# Reshaping an antibody interface with the immunity protein CdiI

The starting design is an antibody Fv that sits on a largely helical face of CdiI, a ribonuclease toxin immunity protein from an unclassified Comamonas. Every structure and binding effect described here is a computational prediction, not a measurement.

Target: MDFPIVLCNDFFPAQAFFNSMKDRDFISTLEEFAKGIGRGFDDAVCEFPGELVSEDQPFKGVKFYLFEDEVVLSKLDFLRVLEEACLIYIARHPGDRIRIEELLGLIEVRNDIFNDTGGK

Starting design: VH: EVQLVQSGAEVKKPGASVKVSCKASGYTLTLSAIHWVRQAPGQGLEWMGRIPNFGDDTNYAQKFQGRVTMTRDTSISTAYMELSRLRSDDTAVYYCARAIPYYWGQGTLVTVSS VL: QSVLTQPPSVSEAPRQRVTISCSGSSSNTGGLDFHWYQQLPGKAPKLLIYYNDERDAGVSDRFSGSKSGTSASLAISGLQSEDEADYYCAATDYSLNTYVFGGGTKLTVL

Predicted complex (target, then binder):
Amino acid sequence: MDFPIVLCNDFFPAQAFFNSMKDRDFISTLEEFAKGIGRGFDDAVCEFPGELVSEDQPFKGVKFYLFEDEVVLSKLDFLRVLEEACLIYIARHPGDRIRIEELLGLIEVRNDIFNDTGGK
Amino acid sequence: EVQLVQSGAEVKKPGASVKVSCKASGYTLTLSAIHWVRQAPGQGLEWMGRIPNFGDDTNYAQKFQGRVTMTRDTSISTAYMELSRLRSDDTAVYYCARAIPYYWGQGTLVTVSS
Amino acid sequence: QSVLTQPPSVSEAPRQRVTISCSGSSSNTGGLDFHWYQQLPGKAPKLLIYYNDERDAGVSDRFSGSKSGTSASLAISGLQSEDEADYYCAATDYSLNTYVFGGGTKLTVL
């Protein structure tokens, strides 16, 4: 398990997502997150508000699925988990520190990727 | 939305120091590096240095090494840039900016004149 | 010691296409990721393109970025008068842990 992150029970679909992610996919996953694009690893999937095909059920933050279970993490909670993942990765790959810090910072400052403009 | 609010314009004499502040408003969490960039009148953008998100390995552009100090107080979401031994060619607008940079402060005019 | 070289100015007629070049030094054979900024008179710079070809949210698709080796290009199609600005390329030098701006390019529309 490359990212042995432990979260509270309410966040288990998000924990499963990070626990299933592999080292080799980490940078590309951050790159997708910076675009507001989610990913899937095994049965765990994350989704950003801009990926909805229907605007009936907008959300703010990042939605995680594991089978029938789902949770929406706030921007703050998502960034806390993502920072932990970044620290785990950097500890194994210190040569990537600057690139990881740039990507994490970009994800943080992009408020738009965590918001659905909903209806007009 | 995050806004970066910088301290006001300053007028300094040669040989003095200036300390410009940059406060993030909107929330207190900051995971992004903080850059300082200046622009002399009619000139291009000049990167001065960066305060990293992780660790304490602040890095300065070689031109400013020994004259610039960049610090951060995360408890008040504020970054500082201090430039010492000022001379007239340090007259510029000084920007703080976050991430790549992505968000920029409004700029602080520092005028160095006798 | 990365140096990014841009032409000092470019000009083109309305509704046409212009390309602004950004050349890195050959000593920077490591992967550079290029960013592009627009600066309107009296304003702070605004990010247009990051990581070579990714447009920021709200930036028109008339703007596009590309990279070839140690060089990058910003293309602007369908030129409009409001595109008159200074344009800067920038990059992180991951080997030196530094950041660099190009000298800037003044775009004039006709």

Residues are numbered sequentially along each chain. Antibody residues are labelled heavy or light, and all others belong to the target.

Heavy L31 and heavy F54 lie against a surface that includes E83, L87, I90 and L104. The heavy CDR3 loop covers G105, L106 and V109, and heavy R98 forms a salt bridge with E108. Light Y51, T92 and Y94 hydrogen-bond to E102, while light Y50 does so to R110. This design serves as the current lead at the outset.

## Variant 1

Swapping L to F at heavy position 31, T to A at light position 92 and Y to H at light position 94 gives a poorer predicted binder. Heavy F31 keeps the leucine's packing partners and adds R80, but loses the backbone hydrogen bond to E108. Both light swaps remove hydroxyl groups that bonded to E102, and heavy F54 loses its backbone bond to E101. The extra packing probably fails to repay these polar losses.

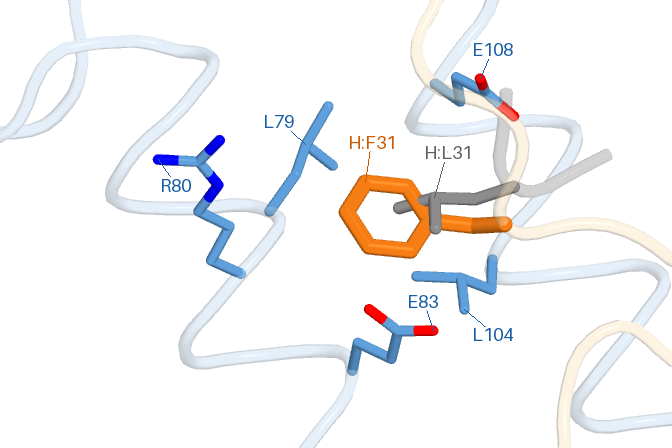
The swap of L to F at heavy position 31 is shown with L79, R80, E83, L104 and E108, with the old side chain gray, the new one orange and target residues blue. Here and below, any dashes link polar atoms that lie close in one sampled model; the discussion ignores those that don't recur across predictions.

## Variant 2

With T to K at heavy position 30, P to A at heavy position 52 and G to E at light position 30, the design is favored by the calculation. Heavy T30 only grazed E108, whereas heavy K30 rests on E83 and bonds to it through the backbone. Heavy A52 remains marginal, and light E30 has no lasting contact.

The pose also shifts: heavy L29 gains E83 and L104, while heavy L31 leaves L79 and E108. The benefit may come from this reseating of heavy CDR1 more than from any one side chain. All three swaps enter the current lead.

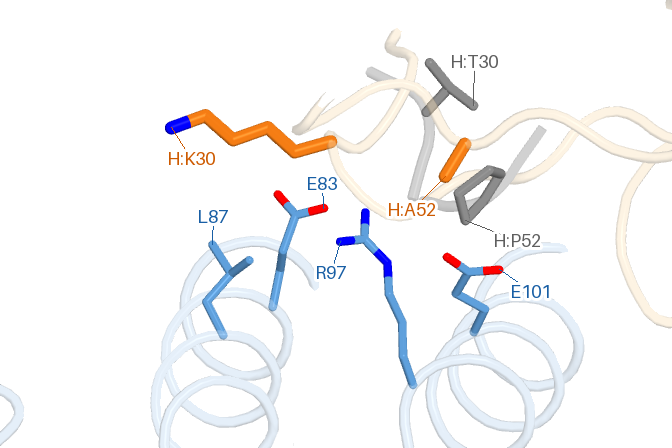
T to K at heavy position 30 and P to A at heavy position 52 appear with E83, L87, R97 and E101, the old binder laid onto the new pose.

## Variant 3

The swaps R to H at heavy position 50, D to N at heavy position 57 and Y to R at light position 50 make a far poorer predicted binder. In the current lead, heavy R50 pairs with E101 and heavy D57 with R97, although each also lies near a like charge. Both salt bridges disappear. Light R50 replaces a hydrogen bond to R110 with a close approach of positive charges. Lost attraction and new repulsion plausibly add up.

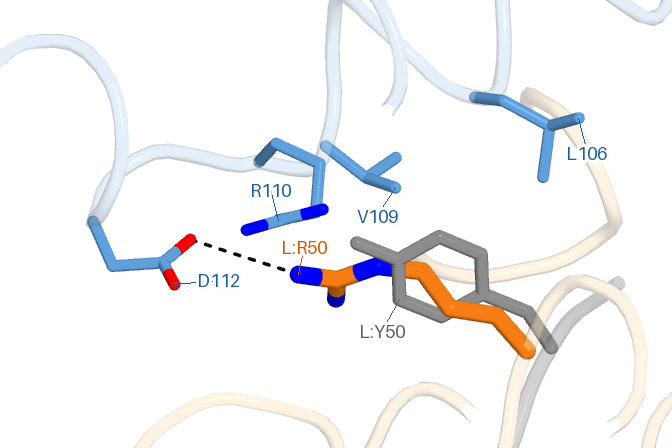
Y to R at light position 50 appears with L106, V109, R110 and D112, the old binder laid onto the new pose.

## Variant 4

Changing Y to F at heavy position 102 and E to D at light position 54 is disfavored by the calculation. Heavy F102 no longer holds the tyrosine's contact with V109. Light D54 keeps its charge but loses the salt bridge to K35, perhaps because aspartate is one carbon shorter. Even conservative swaps can break contacts.

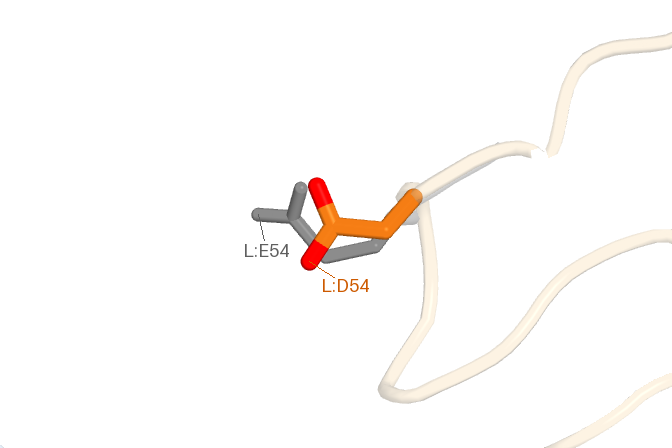
E to D at light position 54 is shown with the old binder laid onto the new pose and no target residue near enough to draw.

## Variant 5

Three heavy swaps, Y to D at position 27, L to Y at position 29 and Y to V at position 103, leave predicted binding about the same. Heavy D27 gives up L76 and approaches the like-charged E108, and heavy V103 loses V109. Heavy Y29 moves from E83, L104 and E108 to L76, L79 and R80, while the backbone bonds of heavy K30 and L31 switch from E83 to E108. The loop seems to have an alternative seat that offsets the losses. The current lead stands.

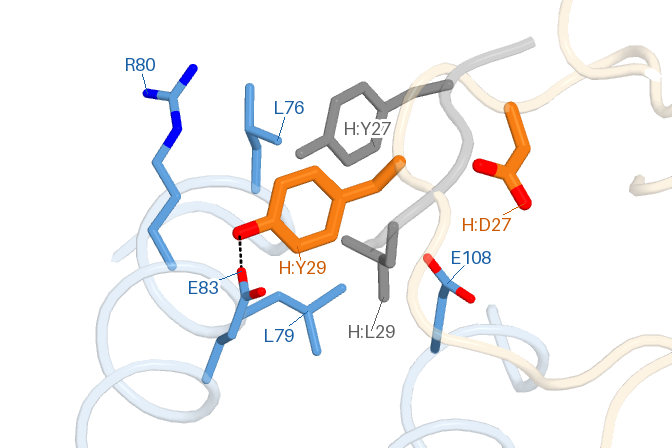
L to Y at heavy position 29 and Y to D at heavy position 27 appear with L76, L79, R80, E83 and E108, the old binder laid onto the new pose.

## Variant 6

The calculation is essentially indifferent to N to K at heavy position 59 together with Y to F at heavy position 103. Heavy N59 only brushed I98, so little is lost when the lysine finds no partner. Heavy F103 still lies against V109, suggesting that the hydroxyl is dispensable. Neither swap is kept.

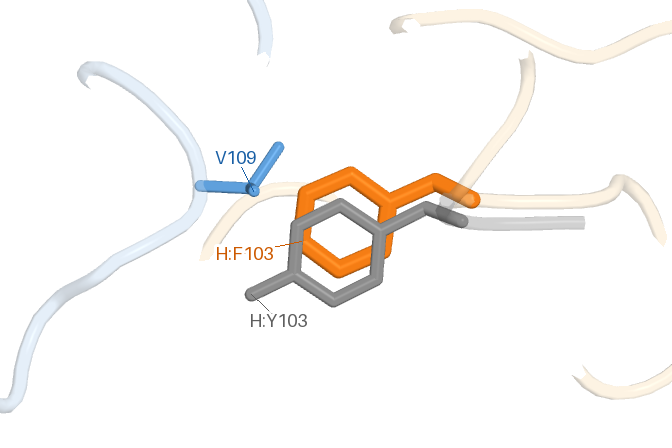
Y to F at heavy position 103 is shown beside V109.

## Variant 7

Combining L to K at heavy position 31, I to V at heavy position 100 and Y to R at light position 94 yields a much poorer predicted binder. No reliable pose emerges, so only the old contacts can guide an explanation. Heavy L31 lay among E83, C86, L87, I90 and L104, a mostly nonpolar site where a charge is likely to be costly. Heavy I100 covered L106, and light Y94 bonded to E102 beside R99, which could repel an arginine.

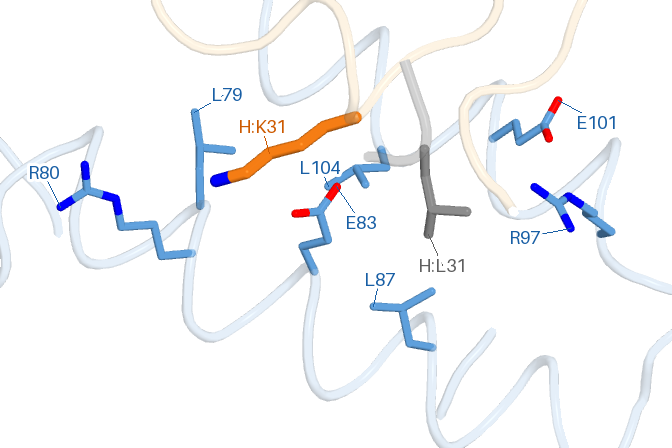
L to K at heavy position 31 appears with L79, R80, E83, L87, R97, E101 and L104, the variant laid onto the earlier design's pose.

## Variant 8

The heavy swaps Y to F at position 27, R to Q at position 50 and Y to R at position 102 are strongly disfavored by the calculation. Again the placement is too uncertain to assign new contacts. The tyrosines had rested on L76 and V109, respectively, and neutral glutamine cannot reproduce the salt bridge from heavy R50 to E101. The parallel with variant 3 suggests that this arginine matters, though neither variant isolates it.

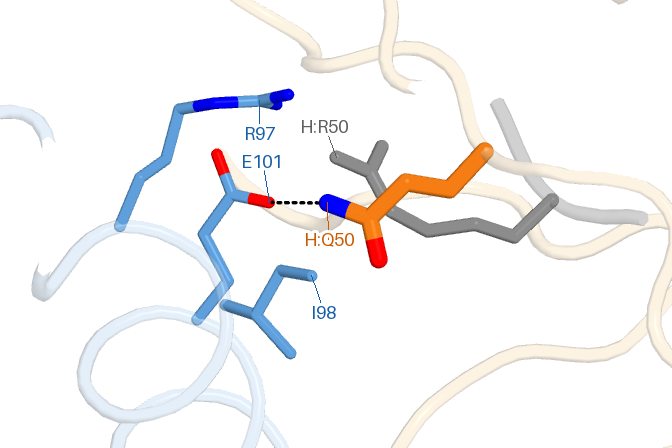
R to Q at heavy position 50 is shown with R97, I98 and E101.

## Variant 9

A better predicted binder results from G to D at heavy position 55 and Y to V at light position 51. Where glycine had no partner, heavy D55 forms a salt bridge with R97. Light V51 gives up L103 and the hydrogen bond to E102 but stays on L106, and heavy L29 gains L79. The new charge pair is a plausible source of the gain, and that particular bond to E102 appears expendable. Both swaps join the current lead.

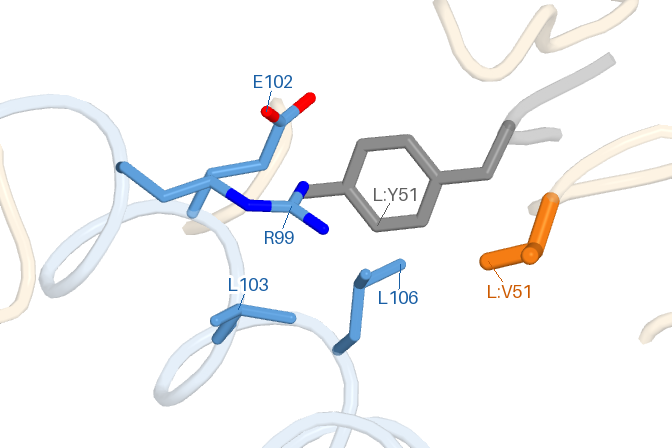
Y to V at light position 51 is shown with R99, E102, L103 and L106.

## Variant 10

Swapping N to D at position 59, I to M at position 100 and Y to I at position 103, all heavy, produces a poorer predicted binder. Heavy D59 stays marginal. Heavy M100 retains L106 but loses V109, which heavy I103 now only skims. Light H35 also loses a hydrogen bond to E102, despite small packing gains elsewhere. Since variant 5 tolerates losing the contact at heavy position 103, the combined losses are the likelier explanation.

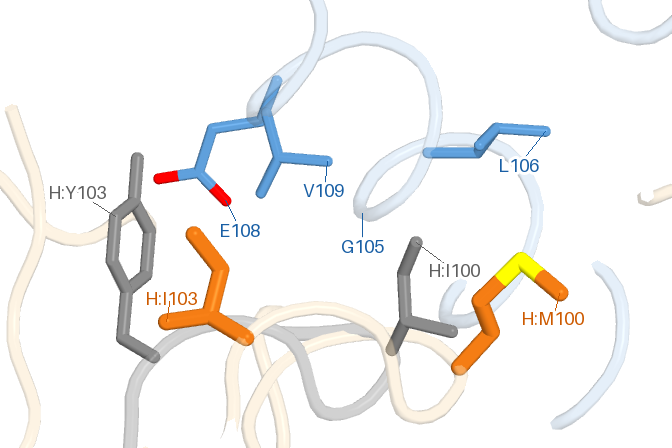
I to M at heavy position 100 and Y to I at heavy position 103 are shown with G105, L106, E108 and V109.

## Variant 11

The calculation strongly disfavors L to Y at heavy position 31 with I to M at heavy position 100 and N to L at light position 97. Heavy Y31 keeps its backbone bond to E83 and reaches L79, but abandons C86, L87, I90, E101 and L104. The ring may be too bulky for the leucine's site. Heavy M100 trades V109 for G105, and light L97 stays on I98. Heavy L29 also loses L104, and light E54 a salt bridge to R110.

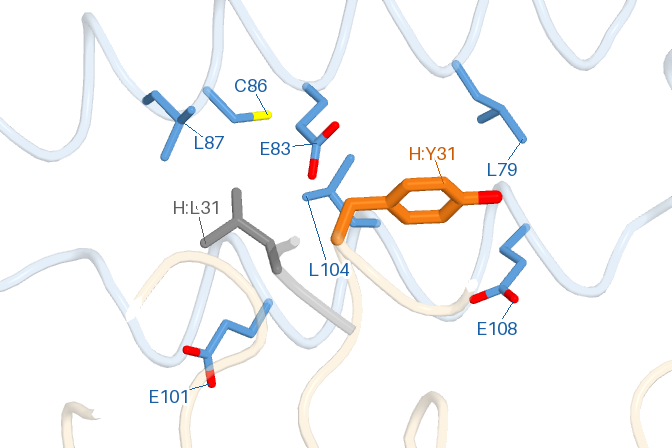
L to Y at heavy position 31 is shown with L79, E83, C86, L87, E101, L104 and E108.

## Variant 12

With the heavy swaps L to T at position 29, F to A at position 54 and Y to K at position 102, the design is a poorer predicted binder. Heavy T29 exchanges packing on L79, E83, L104 and E108 for a hydrogen bond to E108. Heavy A54 leaves R97 and scarcely reaches L87, although heavy K102 maintains contact with V109. Reduced nonpolar coverage probably hurts, as may the loss of a salt bridge between light D33 and R99.

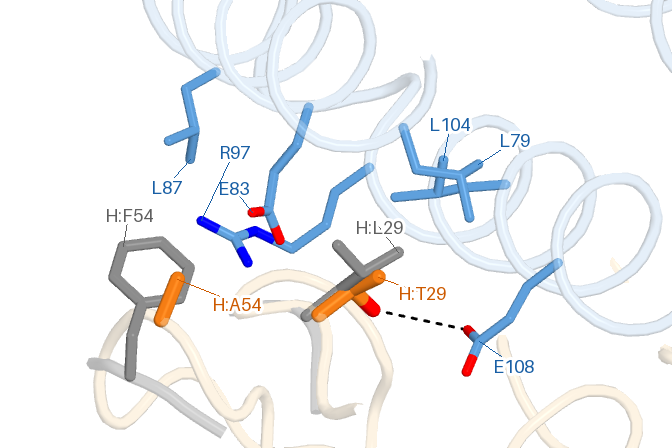
L to T at heavy position 29 and F to A at heavy position 54 are shown with L79, E83, L87, R97, L104 and E108.

## Variant 13

The set of S to V at heavy position 32, N to L at heavy position 53 and G to N at light position 31 is favored by the calculation. Heavy S32 only grazed E108, but heavy V32 settles against L104 and G105. Glycine leaves room on a helix surface, which a small nonpolar side chain can fill. The other swapped residues have no stable target contact, making the valine the likeliest contributor. Elsewhere, packing increases at G105 and E102 and thins at E83, C86 and V109. This variant becomes the current lead.

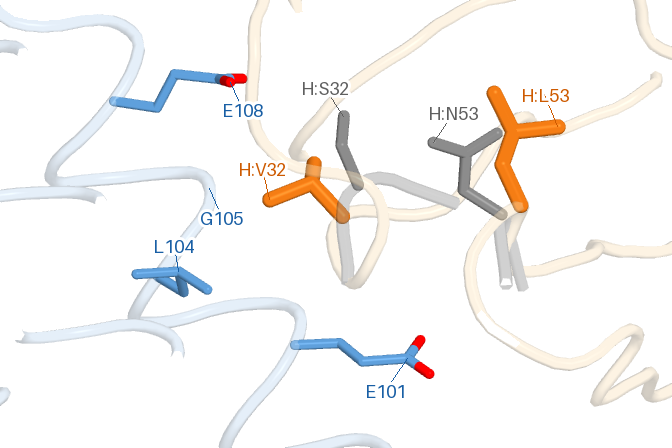
S to V at heavy position 32 and N to L at heavy position 53 are shown with E101, L104, G105 and E108.

## Variant 14

Swapping Y to K at position 27, L to I at position 29 and F to L at position 54, all heavy, leaves predicted binding essentially level. Heavy K27 reaches L76. Heavy I29 keeps L79, E83 and L104, adding R80 and a backbone bond to E108, while heavy L54 still covers L87. Set against variant 12, this suggests that heavy positions 29 and 54 need nonpolar bulk more than an exact shape. The swaps are not carried forward.

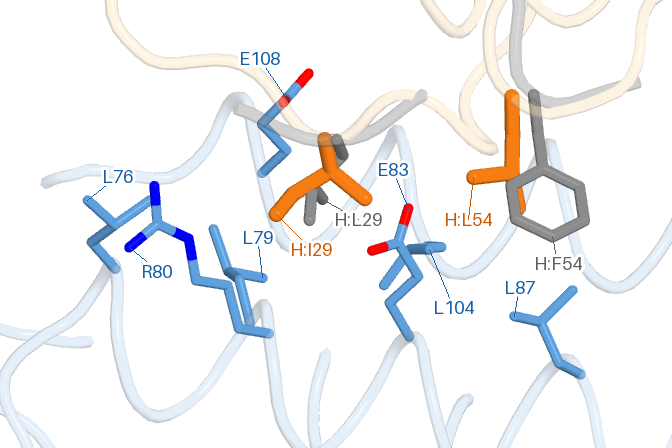
L to I at heavy position 29 and F to L at heavy position 54 are shown with L76, L79, R80, E83, L87, L104 and E108.

## What the target wants

The best design is variant 13, which also carries the swaps of variants 2 and 9. It is a far better predicted binder than the starting design, with a confidently modelled interface.

Final design: VH: EVQLVQSGAEVKKPGASVKVSCKASGYTLKLVAIHWVRQAPGQGLEWMGRIALFDDDTNYAQKFQGRVTMTRDTSISTAYMELSRLRSDDTAVYYCARAIPYYWGQGTLVTVSS VL: QSVLTQPPSVSEAPRQRVTISCSGSSSNTENLDFHWYQQLPGKAPKLLIYVNDERDAGVSDRFSGSKSGTSASLAISGLQSEDEADYYCAATDYSLNTYVFGGGTKLTVL

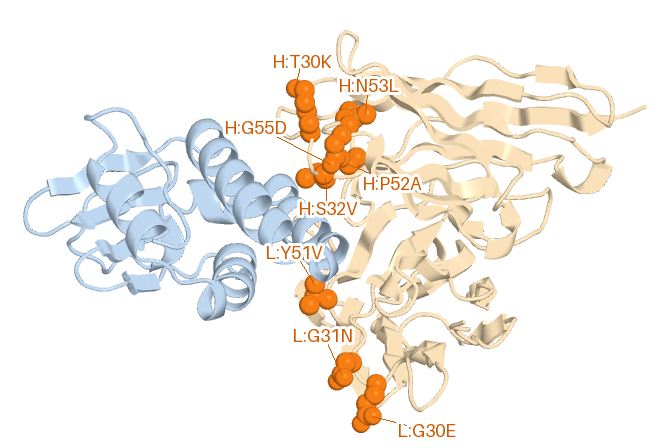
The whole final complex shows the target in pale blue, the binder in pale orange and side chains that differ from the start as orange spheres.

Because swaps come in groups, preferences at single positions remain inferences. The predictions favor a nonpolar core: leucine at heavy position 31 against L87, I90 and L104, valine at heavy position 32 over G105, and substantial hydrophobic side chains at heavy positions 29 and 54. Heavy K30 and L31 anchor their loop to E83 through the backbone. Heavy I100 and light V51 cover L106, while heavy Y102 and the more tolerant heavy position 103 meet V109.

Around this core, the predictions favor complementary charges: heavy R50 for E101, heavy D55 and D57 for R97, and heavy R98 for E108. The favored designs also keep hydroxyl groups at light positions 92 and 94 for E102, and at light position 50 for R110.

The calculation disfavors designs that put an aromatic or charged residue at heavy position 31, shrink heavy positions 29 and 54 together, or replace heavy I100 or Y102. It strongly disfavors those that remove heavy R50, including one that also sets a positive charge against R110.